Designing a nanobody against an MSCRAMM family protein from Latilactobacillus curvatus

Target sequence: MNIDEDIHFNYQQQAGNIEVNVMDSDTQAKLAGVKMAIASVKTPSQKRTTTTDADGVAHWSDLAVGQYKLTVEEMLPNYVVNGLSEQLMNVNNGETAQLMLTARRQTGAFQIHSTSESGRMIPNVSYQVDALDGSPQRTVQTNEAGVAALTGLNEAVYG

Starting nanobody, numbered sequentially along the chain: QVQLVETGGGLVQAGGSLRLSCAASGRTFSIFAMAWFRQAPGTEREFVALINWKDNTNYADSVKGRFVISRDNDKNMAYLQMNSLKSEDTAIYYCGAALNYAFNGNRYNYDMDYWGQGTQVTVSS

The predicted pose of the binder on its target:
């Protein structure tokens, strides 16, 4: 009998994975660069942070079985998460819990009013509008009532 | 505006089959999870089946092996093939769709963003 036989405790740790796919809900573009974190409900101070890759995927492996809170730590500029940005997920042994998380670009509209010092509306005045984030310049012209409208803008600071 | 419209309900003999359809309009649903729920008189609405954007499926235990959920993204449709119907399958069946959802056991993420009006299925003995 071999007394020096190694005792191999094959502790199949009860472990699983989380995979999160992040997409633009309007274009179906995969959103890379979204910073996300998970923390076990039992140990919420021990965050595990990752960023979505080029396929819009964030992955965590070797997670103890249990319930986790997923949070979006940093979304892309001019995006908001559709619905809740925090999710509860269950990790089961030998499985990958999957989440589809979607976001949309914030778009804005504003009107330009062209008036004289006397308050008269000034029609047919052209304005050039520059976004501070480097978006292409746009040109609008006031109508007969002295109003010009821009739609479909990303949420940005305009001058 | 987004609408979900169920069709295909009706009266069927026990052991028979029906195919329910859910037509979605107002936007493309290819990235949505599509799901079927049902509600019998005097009960709460209960989960039946879900299909995600990669065609992975999840079923209530009561329908596994008898019901098949599917989708056709080109037609913006979801389907529920119901086989070997039993009297306890009698209910109003609702189509639902969700943008943000967890797959693999998190039932709390079956909170649908859109609901249809429902279609009646009645299974007679």
């Amino acid at each position: 009998m071999n007394i020096d036989e190694d005792i191999h405790f094959n502790y199949q740790q009860q472990a699983g994975n989380i995979e999160v796919n992040v997409m633009d809900s309007d274009t179906q573009a995969k959103l890379a660069g979204v910073k996300m974190a998970i923390a076990s409900v039992k140990t919420p101070s021990q965050k595990r942070t990752t960023t979505t890759d080029a396929d819009g995927v964030a992955h965590w492996s070797d997670l103890a079985v249990g319930q986790y809170k997923l949070t979006v730590e940093e979304m892309l500029p001019n995006y908001v998460v559709n619905g809740l940005s925090e999710q509860l997920m269950n990790v089961n042994n030998g499985e990958t819990a999957q989440l589809m998380l979607t976001a949309r670009r914030q778009t804005g509209a504003f009107q330009i009013h062209s008036t004289s010092e006397s308050g008269r509306m000034i029609p047919n005045v052209s304005y050039q509008v520059d976004a501070l984030d480097g978006s292409p310049q746009r040109t609008v012209q006031t109508n007969e009532a002295g109003v010009a409208a821009l739609t479909g803008l990303n949420e940005a600071v305009y001058g | 505006q987004v609408q979900l419209v169920e069709t295909g309900g009706g009266l069927v003999q026990a052991g028979g089959s029906l195919r329910l359809s859910c037509a979605a309009s107002g936007r493309t649903f290819s990235i949505f999870a599509m799901a079927w729920f049902r509600q019998a008189p005097g009960t709460e609405r209960e989960f039946v089946a879900l299909i995600n954007w990669k065609d992975n499926t999840n079923y209530a235990d009561s329908v596994k092996g008898r019901f098949v959920i599917s989708r056709d993204n080109d037609k913006n449709m979801a389907y529920l093939q119901m086989n070997s119907l039993k009297s306890e399958d009698t209910a109003i069946y609702y189509c639902g769709a969700a943008l943000n959802y967890a797959f693999n056991g998190n039932r709390y993420n079956y909170d649908m963003d859109y609901w249809g009006q429902g279609t009646q299925v009645t299974v007679s003995s």

All structures and effects on binding described here were predicted by computer, not measured in a laboratory.

Trial 1. The changes S30R and G105S came out ahead in the prediction, and the variant became the incumbent. In CDR1, Arg30 kept the serine's hydrogen bond to target Gln28 and also lay against that residue. In CDR3, Gly105 had only grazed target Asn90, whereas Ser105 hydrogen-bonded to target Glu95. Binder Asn56 and Asn106 also gained bonds, to target Gln98 and Asn92 respectively. Either change could have been responsible.

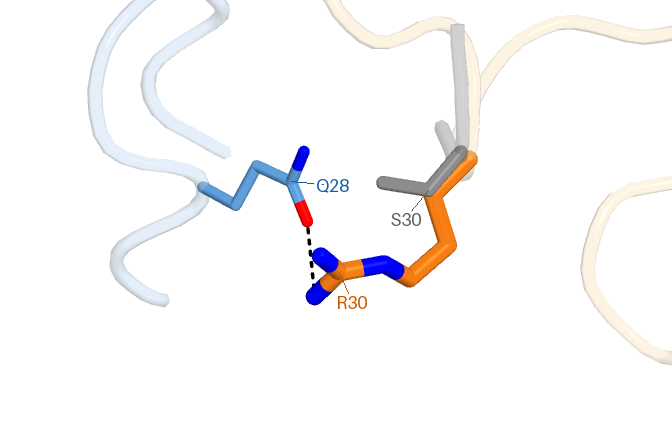
S30R beside target Gln28, with the old side chain in gray, the new one in orange and the target in blue. These views use one predicted model apiece and draw its polar contacts as dashes; a bond that most other predictions lack is treated as absent in the text.

Trial 2. With L99M alone, the modelled interface improved, and the change was kept. Leu99 in CDR3 had rested against target Thr102, while Met99 leaned on target Asn82. The unbranched, more flexible methionine may have settled more easily against this loop of the target.

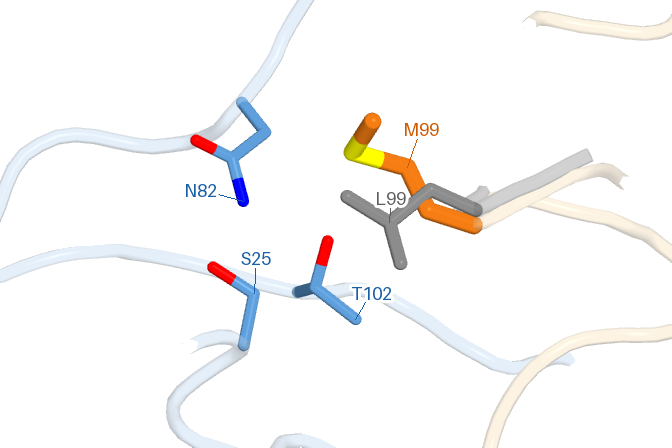
L99M with target Ser25, Asn82 and Thr102.

Trial 3. T28S, W53M and M99Q together ranked far worse, and the nanobody could no longer be placed reliably. Previously Thr28 had touched target Gln28, Trp53 in CDR2 had covered target Asn21 and Met100, and Met99 had met target Asn82. Losing the broad tryptophan ring was a plausible cause, though it was not tested separately.

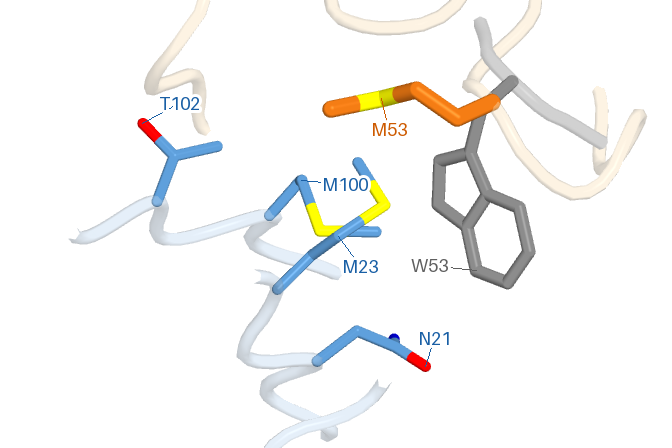
W53M with target Asn21, Met23, Met100 and Thr102.

Trial 4. The reversion S105G was predicted to diminish binding sharply. Ser105 had hydrogen-bonded to target Glu95, but glycine made no lasting contact, and binder Ala102 also lost its hold on target Leu99. The serine had probably helped by reaching Glu95, by making the loop less floppy than glycine would, or both.

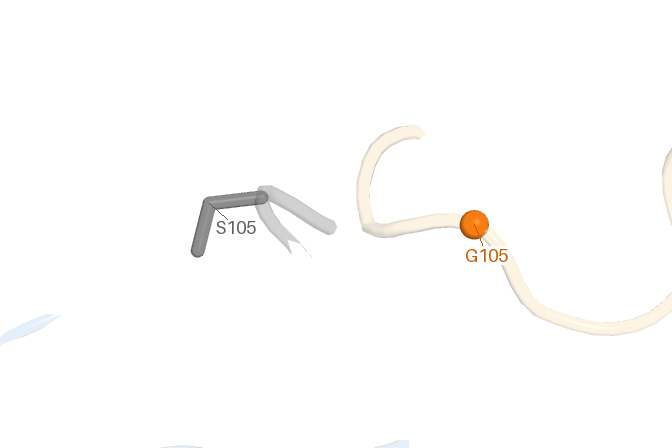
S105G with the old binder laid onto the new pose, and no target residue near enough to draw.

Trial 5. For R27G, F103H and R107M, predicted binding was greatly reduced. Gly27 gave up the arginine's salt bridge with target Asp26 and its hydrogen bond to the backbone of target Ser25. Met107 lost a faint touch on target Leu88, while His103 preserved the backbone pairing with target Gln98. New contacts from binder Thr28, Ile31 and Asn104 did not compensate. Removing two arginines may have been costly beside the target's acidic residues.

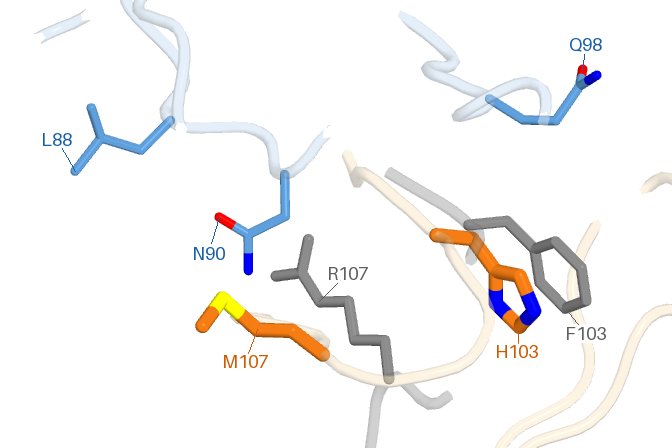
F103H and R107M with target Leu88, Asn90 and Gln98.

Trial 6. The set T28N, W53E and N104V came out far behind in the prediction, with no dependable pose. In the incumbent, Thr28 touched target Gln28, Trp53 lay over target Asn21 and Met100, and Asn104 hydrogen-bonded to the backbone of target Asn90. Glutamate would suit a methionine surface poorly, and valine has no side-chain group for hydrogen bonding, so either might have mattered.

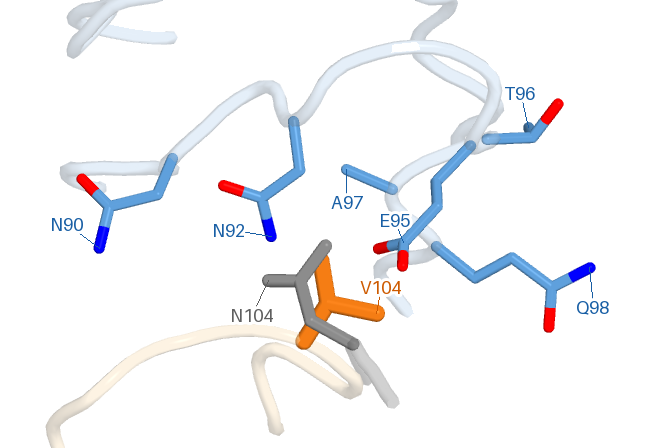
N104V with target Asn90, Glu95, Thr96 and Gln98.

Trial 7. R27F by itself ranked far worse and left the binder's position uncertain. Arg27 had bonded to the backbone of target Ser25 and paired with the charge of target Asp26. A phenyl ring can do neither, which suggested that this position needed a side chain able to reach polar partners.

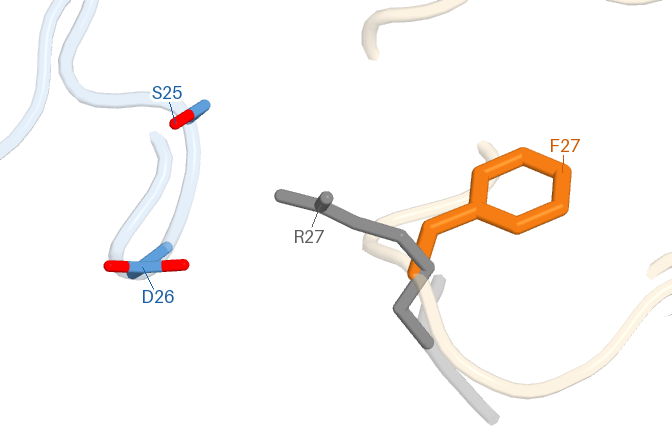
R27F near target Ser25 and Asp26, with the variant laid onto the earlier design's pose.

Trial 8. R30S, I31V and S105K were predicted to boost binding, and all three were carried forward. Ser30 only skimmed target Gln28, so the arginine had been dispensable in this combination. Val31 kept the isoleucine's contacts with target Met23 and Gln28 and added Ser25. Binder Phe32 now met target Ser25 and Thr102, and Arg27 gained a bond to Ser25, so the smaller residues may have let CDR1 sit closer. Lys105 traded the serine's hydrogen bond for a light touch on target Glu95, although their opposite charges could still attract.

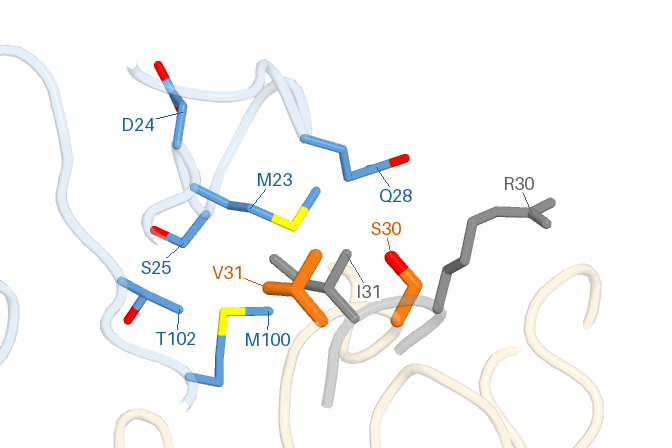
I31V and R30S with target Met23, Ser25, Gln28 and Met100.

Trial 9. Under R27I, Y101T and R107I, the modelled interface deteriorated severely, and no trustworthy pose remained. Arg27 had bonded to target Ser25 and Asp26, and Arg107 had brushed target Leu88. Tyr101 had both paired with the backbone of target Met100 and rested against that residue. Threonine could in principle keep the pairing but offers far less surface, and isoleucine could not replace the polar bonds of Arg27.

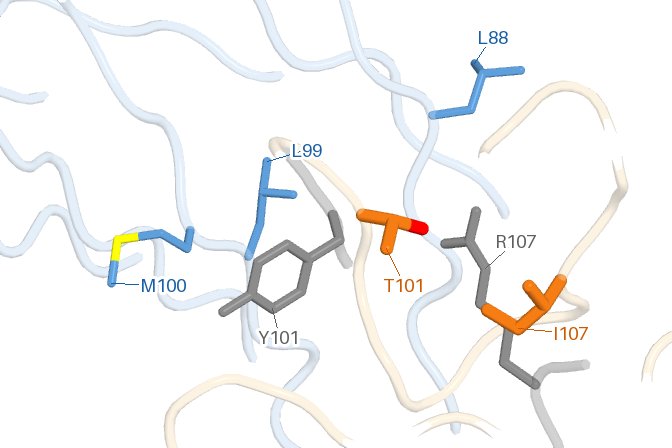
Y101T and R107I with target Leu88, Leu99 and Met100.

Trial 10. T28S, S30T and F103Q ranked worse than the incumbent. Ser28 dropped a marginal contact with target Asp26, Thr30 sat more fully against target Gln28, and Gln103 retained the backbone bond to target Gln98. Binder Asn104, however, lost its hydrogen bond to the backbone of target Asn90. These small differences did not point to a single cause.

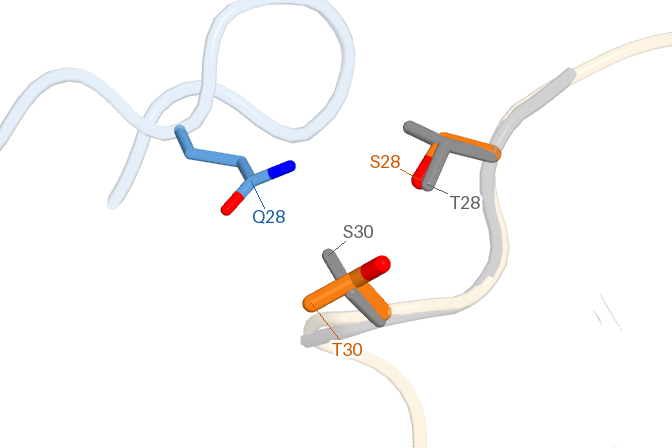
T28S and S30T beside target Gln28, with the old binder laid onto the new pose.

Trial 11. Predicted binding was much reduced by T28R, F32L and F103I, and the complex could not be modelled with confidence. Thr28 had lightly touched target Ser25, Asp26 and Gln28, Phe32 had lain against target Ser25 and Thr102, and Phe103 had paired with the backbone of target Gln98. Arginine may have crowded CDR1, or leucine may have underfilled the space left by the ring.

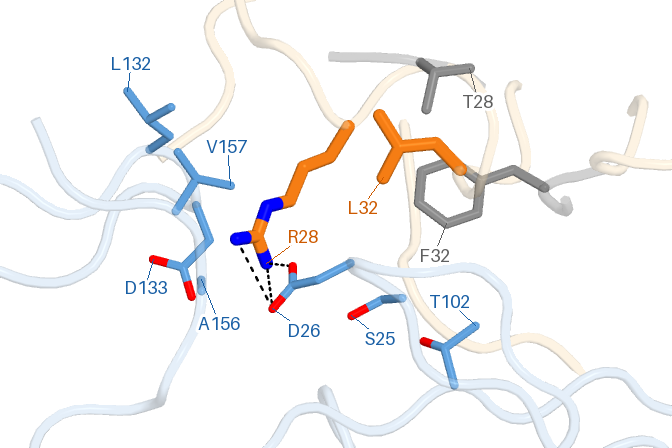
T28R and F32L with target residues including Ser25, Asp26 and Thr102.

Trial 12. The single change K105Y came out well behind in the prediction. Lys105 had just reached target Glu95, whereas tyrosine found no stable partner. So slight a contact hardly explained so large a drop. Still, serine and lysine had both reached the glutamate and glycine and tyrosine had not, hinting that access to it mattered.

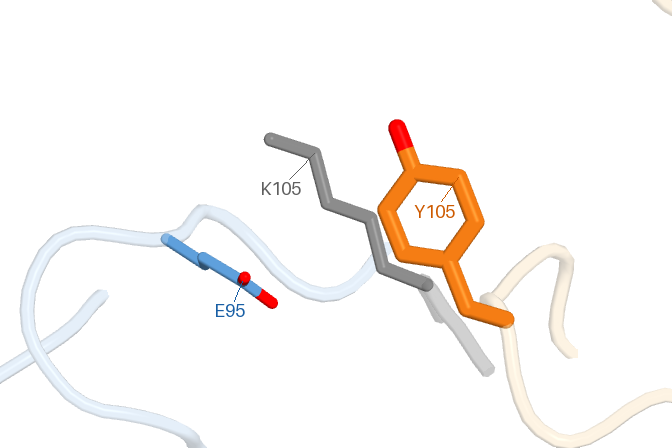
K105Y near target Glu95.

Trial 13. K54D, N100R and Y101D ranked far worse and gave no credible pose. Lys54 in CDR2 had only grazed target Glu19 and Gln98, but the other two residues were central. Asn100 had hydrogen-bonded to the backbones of target Asn82, Leu84 and Thr102, made a further bond to Thr102 and touched target Leu101. Tyr101 had gripped target Met100. Arginine was probably too long for the asparagine's niche, and the aspartates risked placing charge against target Glu19 and Met100.

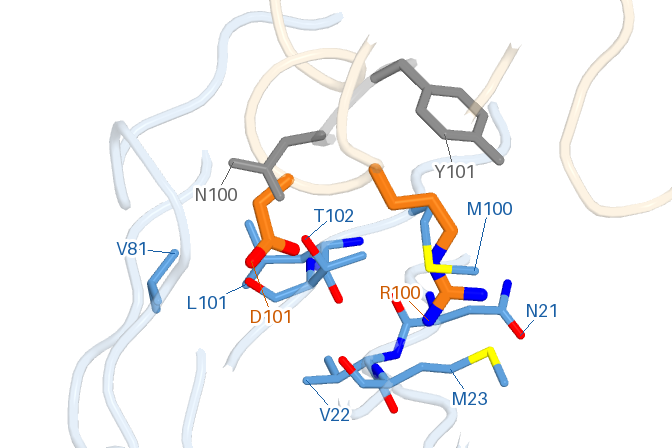
N100R and Y101D near target Met100, Leu101 and Thr102, with the variant laid onto the earlier design's pose.

Trial 14. N100H alone was predicted to diminish binding greatly, again without a reliable pose. This isolated the position that had bonded to target Asn82, Leu84 and Thr102. Histidine can also donate and accept hydrogen bonds, but its bulkier ring presumably could not match the geometry of the compact amide.

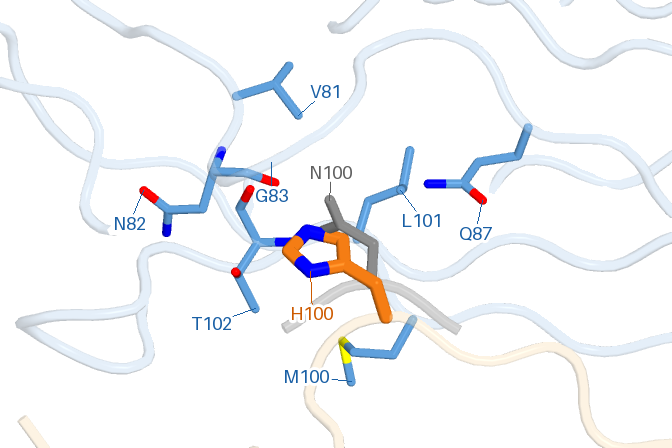
N100H with target Asn82, Gln87, Leu101 and Thr102.

Trial 15. With A33L, N52I and F103T, predicted binding was improved, giving a new incumbent in a shifted pose. Thr103 kept the backbone bond to target Gln98 and added contact with target Met100, which binder Val31 now also reached. Positions 33 and 52 had no persistent target contact before or after, so any effect was probably indirect. Binder Trp53 left target Asn21. Arg27 exchanged target Ser25 and Asp26 for a hydrogen bond to Asn82, close to the like charge of target Arg104. Its salt bridge was evidently not essential, though no one change could be credited with the gain.

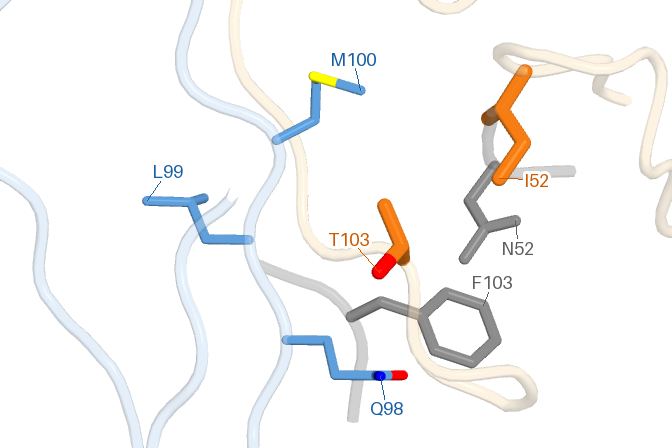
F103T and N52I with target Gln98, Leu99 and Met100.

Trial 16. The modelled interface deteriorated markedly with V31N and R107L. Val31 had nestled among target Met23, Ser25, Gln28 and Met100, while asparagine kept only Met23 and Gln28. Leu107 lost the salt bridge that Arg107 had by now formed with target Glu95. Binder Trp53 lost contact with target Gln28, and Asn104 lost its bond to the backbone of target Gln98. Arg27 regained its bonds to target Ser25 and Asp26, but this apparently could not offset the loss of nonpolar contact and a charge pair.

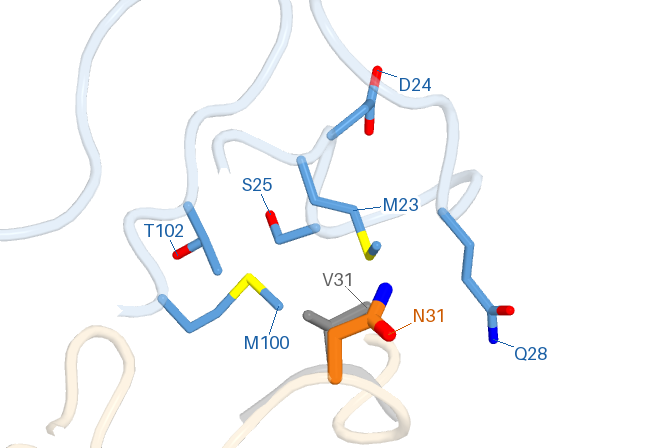
V31N with target Met23, Ser25, Gln28 and Met100.

Trial 17. A102N and N104R came out far behind in the prediction, with the binder's placement unresolved. Ala102 had sat lightly against target Gln98 and Leu99. Asn104 had hydrogen-bonded to the backbones of target Thr96 and Gln98 and lain along Ala97 and Gln98. Both replacements were larger and may have pushed CDR3 off this strand.

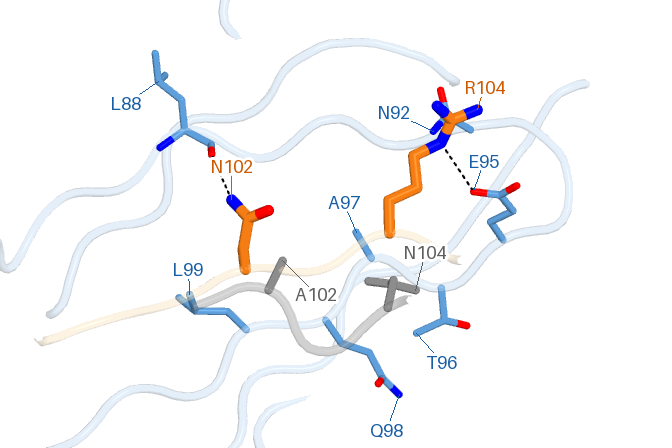
N104R and A102N with target Glu95, Thr96, Ala97, Gln98 and Leu99.

Trial 18. T28V, V31E and Y101E ranked far worse, and no convincing pose emerged. Thr28 had only brushed target Ser25 and Asp26, but Val31 and Tyr101 had both covered target Met100, and Val31 Met23 as well. Burying two carboxylates against this nonpolar patch was the likeliest difficulty.

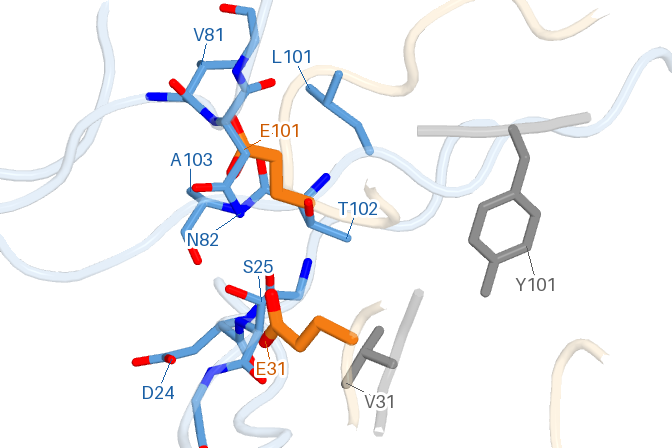
V31E and Y101E near target Met23, Ser25, Asp26 and Thr102, with the variant laid onto the earlier design's pose.

The best design overall came from trial 15. It ranked far better than the start, had a confidently predicted interface, and carried the net changes I31V, A33L, N52I, L99M, F103T and G105K.

Final sequence: QVQLVETGGGLVQAGGSLRLSCAASGRTFSVFLMAWFRQAPGTEREFVALIIWKDNTNYADSVKGRFVISRDNDKNMAYLQMNSLKSEDTAIYYCGAAMNYATNKNRYNYDMDYWGQGTQVTVSS

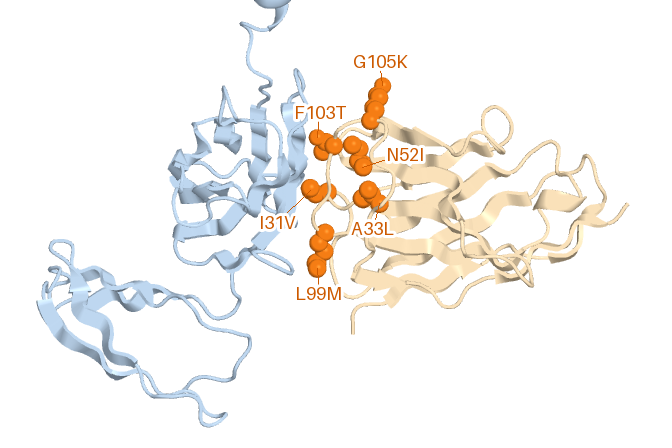
The whole final complex, with the target in pale blue, the binder in pale orange and side chains that differ from the start as orange spheres.

Against this target, the predictions favored a CDR3 lying along the strand from Thr96 to Thr102, with binder positions 101 and 103 pairing backbone to backbone with target Met100 and Gln98. Asparagine at binder position 100 was the clearest side-chain preference, bonding to target Asn82 and Thr102. Methionine was preferred to leucine at 99. The best design also had small residues at 102 and 103 and a backbone-binding asparagine at 104, although these were only varied alongside other changes.

Around target Met23 and Met100, the predictions favored nonpolar cover from binder Val31, Trp53 and Tyr101, with Phe32 beside target Ser25 and Thr102. At the edges they favored long, positively charged side chains: binder Arg27 reaching target Asp26 or Asn82, and Arg107 and Lys105 near target Glu95.

The single changes to avoid were phenylalanine at binder position 27, histidine at 100, and glycine or tyrosine at 105. The combined changes argued, less decisively, against acidic residues over the methionine patch, against removing either arginine, and against extra bulk where CDR3 met the strand.